The binder covered a patch of strands, a short helix and adjoining loop on a lipocalin-like domain-containing protein from Bacteroidota. This surface combined lysines and glutamates with exposed backbone and a valine. The binder itself was a helical minibinder of 92 residues.

Target sequence: MKNTTFLLLLFVLNSALAQKTKSDFLGSWTLVSVENINSDGTKNLPYDVNPKGILFFDEKGNYAIEIYKNERPKIVSGDKNKCTPEENASIVQGSNAHFGIYEIDEKNKILTFKIKTASFPNWEGTVQKRSYTFINNELKYVVTNTTQGGKAVSAEVVWKKL

Starting binder sequence: SAAYNRRLRNILAQIRELHKQLDPNEDDVPDVEDQVAEQYRGITAAEAREILADAVELAEELLAEDEGDDEESRAIKRELREAVRKVKEILA

Co-folded model of the target and the binder:
């Protein structure tokens, strides 16, 4: 009787640990990589080889994302109201930030972003779904609605838990 | 506010495109910008339905907000309500 009860409890605990749950997502994540995947299967690095970023998931269902290209020019004037067109383009293209509400479908491995505010304005107020894999402390997801307009491009984003 | 109207327009475009994906013969759904249509190239019907269901919920929350009483906002809200009404028939 004791051994049967213990084995059943271990089986239940093992089953719970085999699948990532919402509580496993909670907290802070640091960016590992962003890779664009072109329609011909070739890859490029929109934020270069050493991107910087942070992702938060909280218990109340809020998320926030910041992604930055490591190599971004200083604003020569020291005044953000006096950027050159090239400085503006580089900084805009070298960054992506958004926040809102998240949901996790653990069964189908789908992360949903209900985007409230975004640095790329076309994303504001939209629902976007990310297929994900969560192995060890790395979360990888696929973006099919990229900030690359007019081209059929997807992106793979990898985060590591802090 | 301009941010509120942006959210209204963006969710409306998302709903319209997903509607077209699920009912390609429907000719009363306005076209969306090419960059919106490209985002859903190759999406399955099951994926489109899942996104659309969540988009309808988000659109209804947005429409229930106590904001957007100017003429532009009211016009977008009318279009969004009609779009939501049509797709709820598909999701039912």
């Amino acid at each position: 009787m004791k051994n049967t009860t213990f084995l059943l409890l271990l089986f239940v605990l093992n089953s719970a640990l085999a699948q990532k749950t919402k509580s496993d997502f909670l907290g802070s994540w640091t960016l590992v990589s962003v890779e664009n995947i072109n329609s011909d299967g070739t890859k490029n690095l929109p934020y270069d080889v050493n991107p910087k970023g942070i992702l938060f998931f909280d218990e109340k269902g809020n998320y926030a994302i910041e992604i930055y290209k490591n190599e971004r020019p200083k604003i020569v004037s020291g005044d953000k109201n006096k950027c050159t067109p090239e400085e503006n383009a580089s900084i805009v293209q070298g960054s992506n930030a958004h926040f809102g509400i998240y949901e996790i479908d653990e069964k189908n491995k789908i992360l949903t972003f209900k985007i409230k505010t975004a640095s790329f304005p076309n994303w504001e107020g939209t629902v976007q779904k990310r297929s994900y894999t969560f192995i060890n402390n790395e979360l990888k997801y696929v973006v099919t609605n990229t900030t690359q307009g007019g081209k059929a491009v997807s992106a793979e984003v990898v985060w590591k838990k802090l | 506010s301009a941010a509120y109207n942006r959210r209204l327009r963006n969710i409306l475009a998302q709903i319209r495109e997903l509607h077209k994906q699920l009912d390609p013969n429907e000719d009363d759904v306005p076209d969306v910008e090419d960059q919106v249509a490209e985002q859903y190239r190759g999406i399955t019907a099951a994926e489109a339905r899942e996104i659309l269901a969540d988009a309808v919920e988000l659109a209804e929350e947005l429409l229930a907000e106590d904001e957007g009483d100017d003429e532009e906002s009211r016009a977008i809200k009318r279009e969004l309500r009609e779009a939501v009404r049509k797709v709820k028939e598909i999701l039912a």

All structures and outcomes here were computed, and none was confirmed by experiment.

At the start, the binder's helix 1 ran along target residues P121 to V127, while helix 3 faced target K114, V127 and K129.

The first design made the change Q39L in helix 2, where the glutamine had grazed target T144 and N145. The variant's predicted grip on the target was looser than before. It had no reliable modelled placement, and such faint original contacts did not explain the loss.

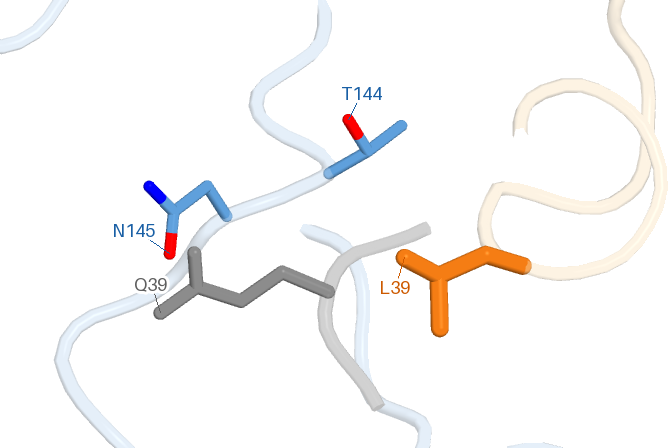
Q39L overlaid on the earlier pose near target T144 and N145, with the old side chain gray, the new one orange and target residues blue. In every panel, a dashed line is a polar contact in that particular model; the description keeps to bonds found in a majority of the models.

L58F changed a helix 3 leucine that rested against target K114 and V127. Honestly, the mutant looked like a large improvement in the prediction, and it became the best design so far. F58 kept both contacts and added target I115 and G125, although binder R7 lost its hydrogen bond to the target's K116 backbone. The broad ring probably covered strand surface that leucine could not reach.

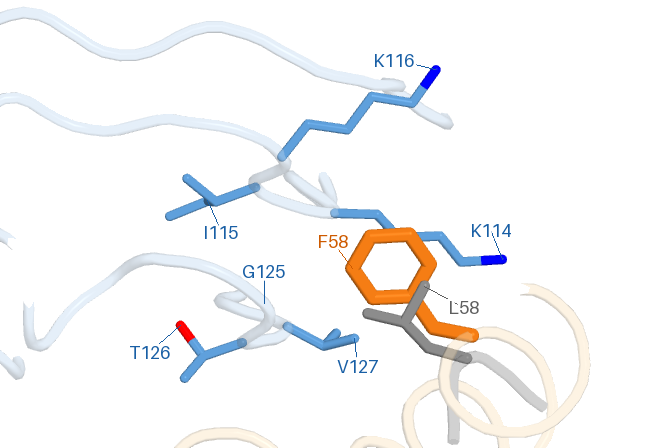
L58F with target K114 to K116 and G125 to V127.

N10F/Q14F replaced two amides in helix 1. N10 had hydrogen-bonded to the backbone of target P121, N122 and E124, while Q14 lay against target T126 and V127 and bonded to the latter's backbone. Swapped into the best design so far, the pair severely impaired predicted binding. No dependable pose emerged. Phenylalanine side chains cannot make those bonds, a likely cause, though neither change was tested alone.

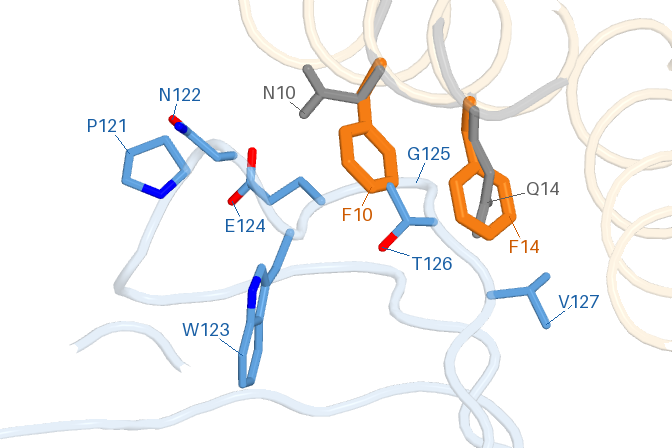
N10F/Q14F overlaid on the earlier pose, with target P121 to V127.

D54L removed a helix 3 aspartate that touched target V127 and formed a salt bridge with K129, close to the like charge of E103. Once the change was made, the modelled interaction was badly undermined, leaving the binder's position uncertain. The salt bridge apparently mattered more than any relief from repulsion.

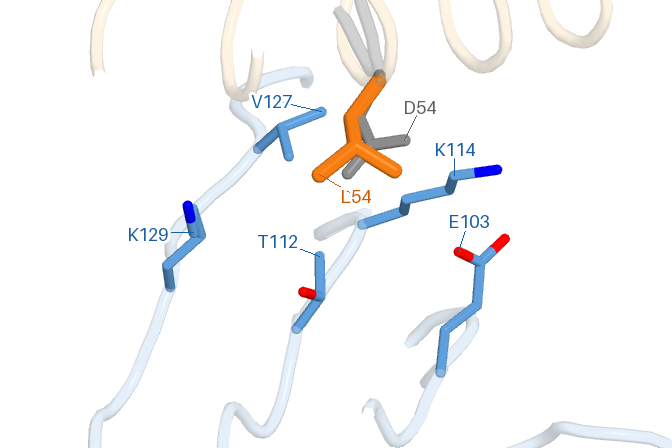
D54L with target E103, T112, K114, V127 and K129.

F58L/R74K changed the ring lying on target K114, I115, G125 and V127, together with a helix 4 arginine that had no lasting target contact. This variant's computed grip was far looser. L58 reached only K114 and V127, and binder K74 made no regular contact. Given the earlier effect of L58F alone, the missing ring was the likely cause.

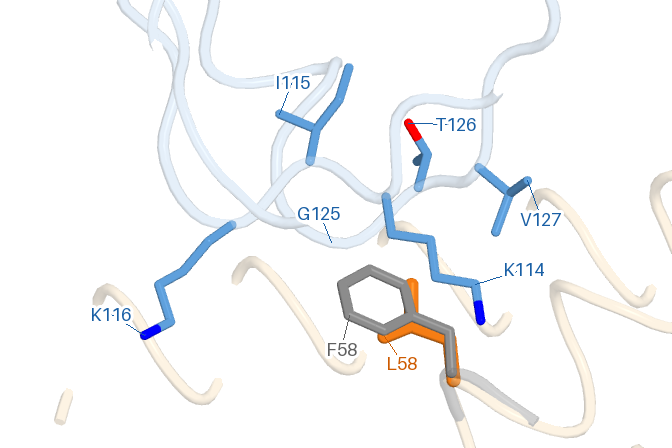
F58L with target K114 to K116 and G125 to V127.

I11S/L62M altered a helix 1 isoleucine that brushed target G125 and a helix 3 leucine with no consistent target contact. The mutant looked like a predicted improvement, and both changes were carried forward alongside F58. S11 still only brushed G125, but M62 settled against it. Binder A55 also gained contact with target V127, and binder E61 formed a salt bridge with target K114. Helix 3 may have seated more closely, though the credit could not be assigned to either change.

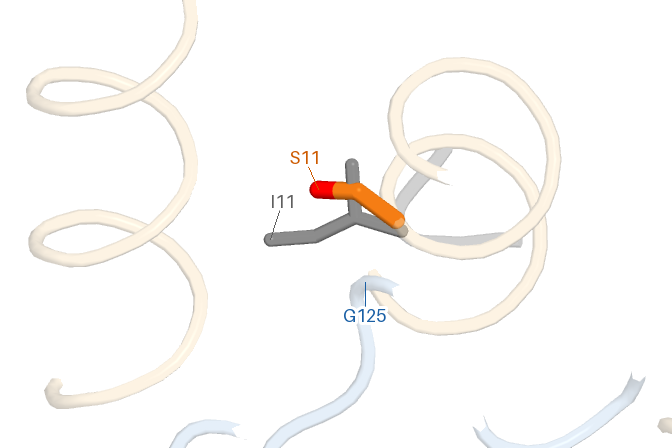
I11S beside target G125.

R7I replaced a helix 1 arginine stretched across target K116, E124 and G125. Introduced into the best design so far, it sharply weakened predicted binding, and no trustworthy pose remained. A short, branched hydrocarbon probably lacked the reach and polarity for this charged surface.

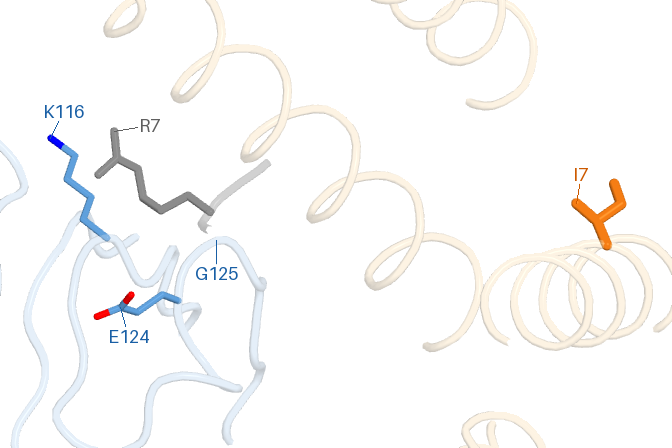
R7I overlaid on the earlier pose, with target K116, E124 and G125.

Q39L/D54G changed the glutamine skimming target N145 and the aspartate that met target V127 and K129. With both in place, the computed interaction was weakened. L39 rested on target T146, while G54 only grazed target K114 and V127. Binder A55 left V127, and binder E50 came near the like charge of target D105. The lost salt bridge plausibly contributed, but Q39L had already been unfavorable alone.

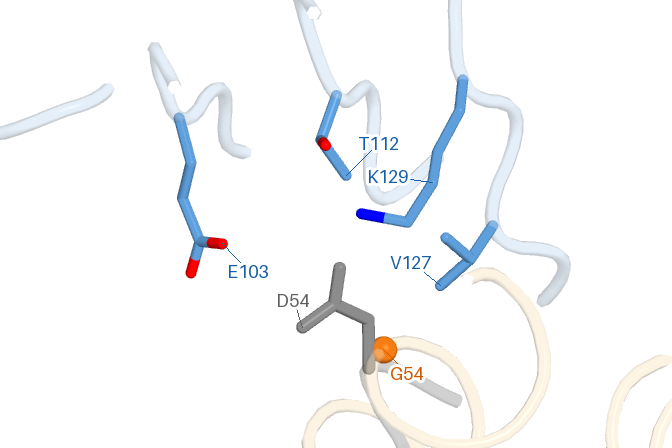
D54G with target E103, T112, V127 and K129.

E61L removed the helix 3 glutamate paired with target K114. The variant's predicted grip was no tighter or looser than before, and E61 was retained. L61 lightly touched target I101, and binder A55 lost its contact with target V127. This salt bridge seemed dispensable, perhaps because binder E57 also paired with K114.

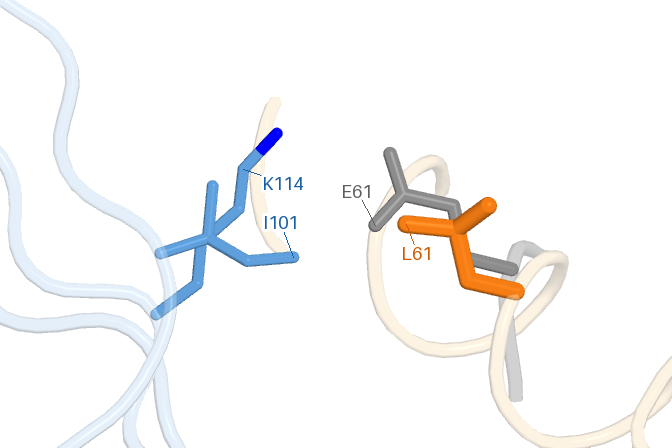
E61L with target I101 and K114.

N10S shortened the asparagine that lay against target E124 and bonded to the backbone of both P121 and E124. Frankly, the mutant looked like a long step backward in the prediction. Serine kept only the E124 hydrogen bond, suggesting that polarity was insufficient without the amide's reach and geometry.

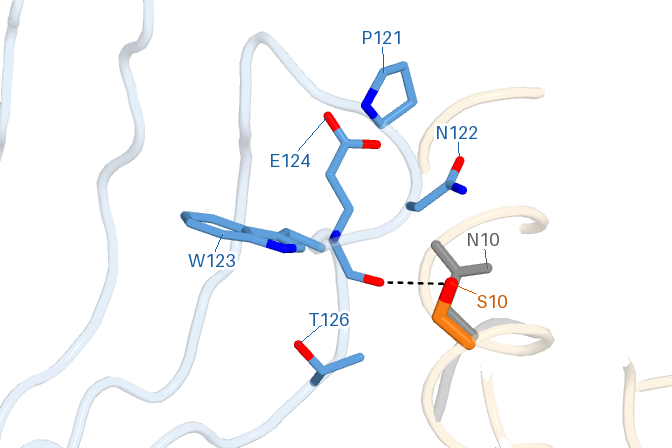
N10S with target P121 to E124 and T126.

R7Q/Q35W changed the arginine on target K116, E124 and G125, plus a helix 2 glutamine that just reached target N122. Placed in the best design so far, these changes greatly reduced expected binding and gave no settled pose. Together with R7I, this suggested a need for arginine's length or charge, although the bulky tryptophan could also have hurt.

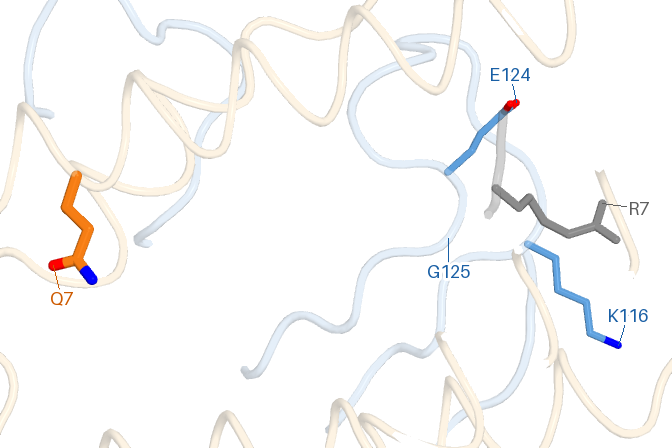
R7Q overlaid on the earlier pose, with target K116, E124 and G125.

N10S/Q39L combined changes at the asparagine bonded to target P121 and E124 and the glutamine beside target N145. Once they were made, the predicted interaction was heavily undermined, and the binder could not be placed with confidence. N10S had caused a large loss alone and probably sufficed here.

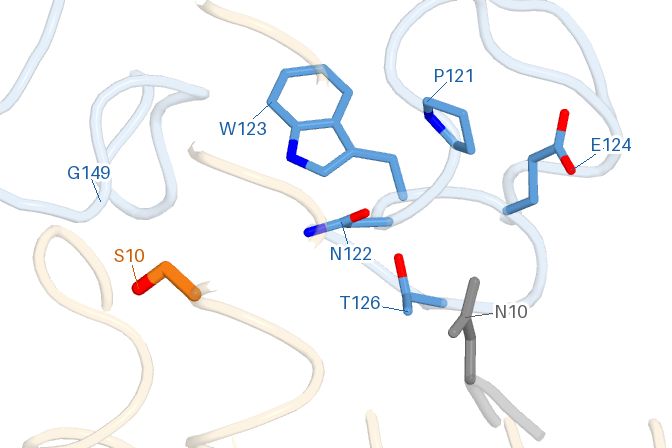
N10S overlaid on the earlier pose, with target P121 to E124, T126 and G149.

Q39L/F58L changed that same peripheral glutamine and the ring, which by now spanned target K114, I115 and G125 to V127. The variant's modelled grip was much looser, with no reliable pose. The result again fit a need for the ring, though Q39L may have added to the loss.

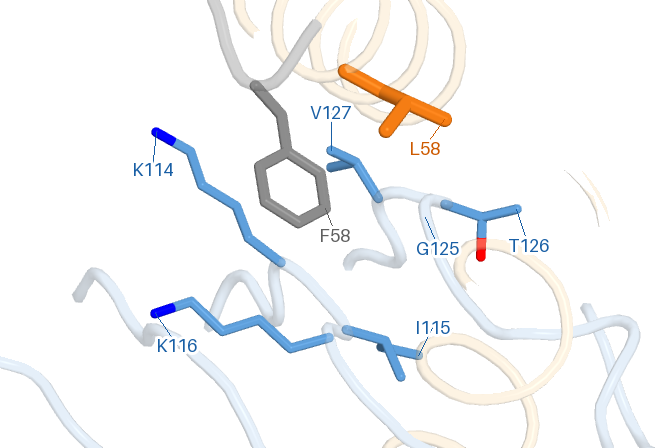
F58L overlaid on the earlier pose, with target K114 to K116 and G125 to V127.

R6K/A55W replaced a helix 1 arginine salt-bridged to target E124 and the helix 3 alanine against target V127. In the prediction, this mutant looked like a major step backward, and its placement was unresolved. Lysine preserved the charge, so crowding by tryptophan was a plausible cause, but the two effects were not separated.

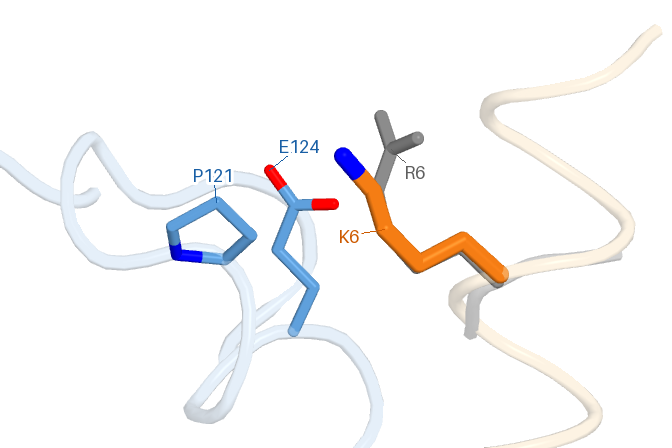
R6K with target P121 and E124.

A55L changed only that alanine facing target V127. Swapped into the best design so far, it strongly impaired computed binding. L55 still touched V127, but binder Q14 lost its bond to that residue's backbone and binder M62 left target G125. Binder E61 approached the like charge of target E103, while binder R7 regained its bond to the target's K116 backbone. The extra bulk probably shifted both helices, consistent with the design containing A55W.

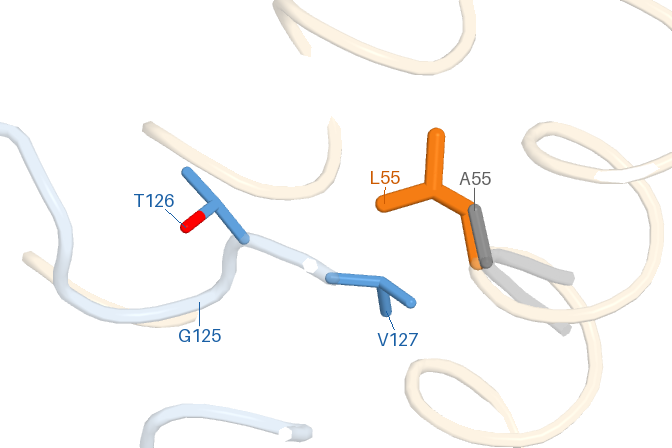
A55L with target G125, T126 and V127.

S11T/Q14V changed the serine grazing target G125 and the glutamine that lay on target T126 and bonded to the V127 backbone. After these changes, the predicted interaction was greatly weakened. T11 gained packing and a backbone hydrogen bond at G125, but V14 kept only the T126 contact. Binder R7 slipped off target E124 and G125, and binder A55 off V127. Losing the glutamine's bond was a plausible cause, as in N10F/Q14F, though neither design isolated it.

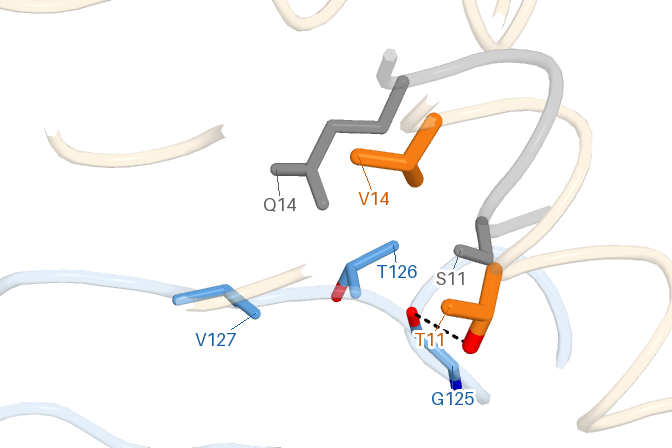
S11T/Q14V with target G125, T126 and V127.

The best design overall was I11S/L58F/L62M, which had a confidently modelled interface and far better predicted binding than the start.

Final binder sequence: SAAYNRRLRNSLAQIRELHKQLDPNEDDVPDVEDQVAEQYRGITAAEAREILADAVEFAEEMLAEDEGDDEESRAIKRELREAVRKVKEILA

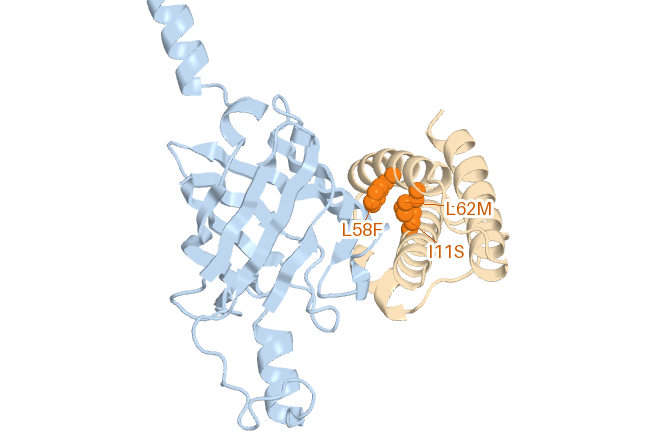
The whole final complex, with the target pale blue, the binder pale orange and side chains that differ from the start as orange spheres.

Against this target, the predictions favored an aromatic ring at binder position 58, spread over target K114, I115 and G125 to V127. On the same helix they favored a small alanine at 55 against target V127 and an aspartate at 54 paired with target K129. On helix 1 they preferred a long arginine at 7 and an asparagine at 10 bonding to target backbone, with less direct support for glutamine at 14. Binder S11 and M62 were favored as a pair. The salt bridges from binder R6 and E57 were never tested alone, while E61 tolerated leucine. The predictions argued against adding bulk at 55, shrinking 58, placing leucine at 39, or trading the polar side chains at 7, 10, 54 and probably 14 for hydrophobic or shorter ones.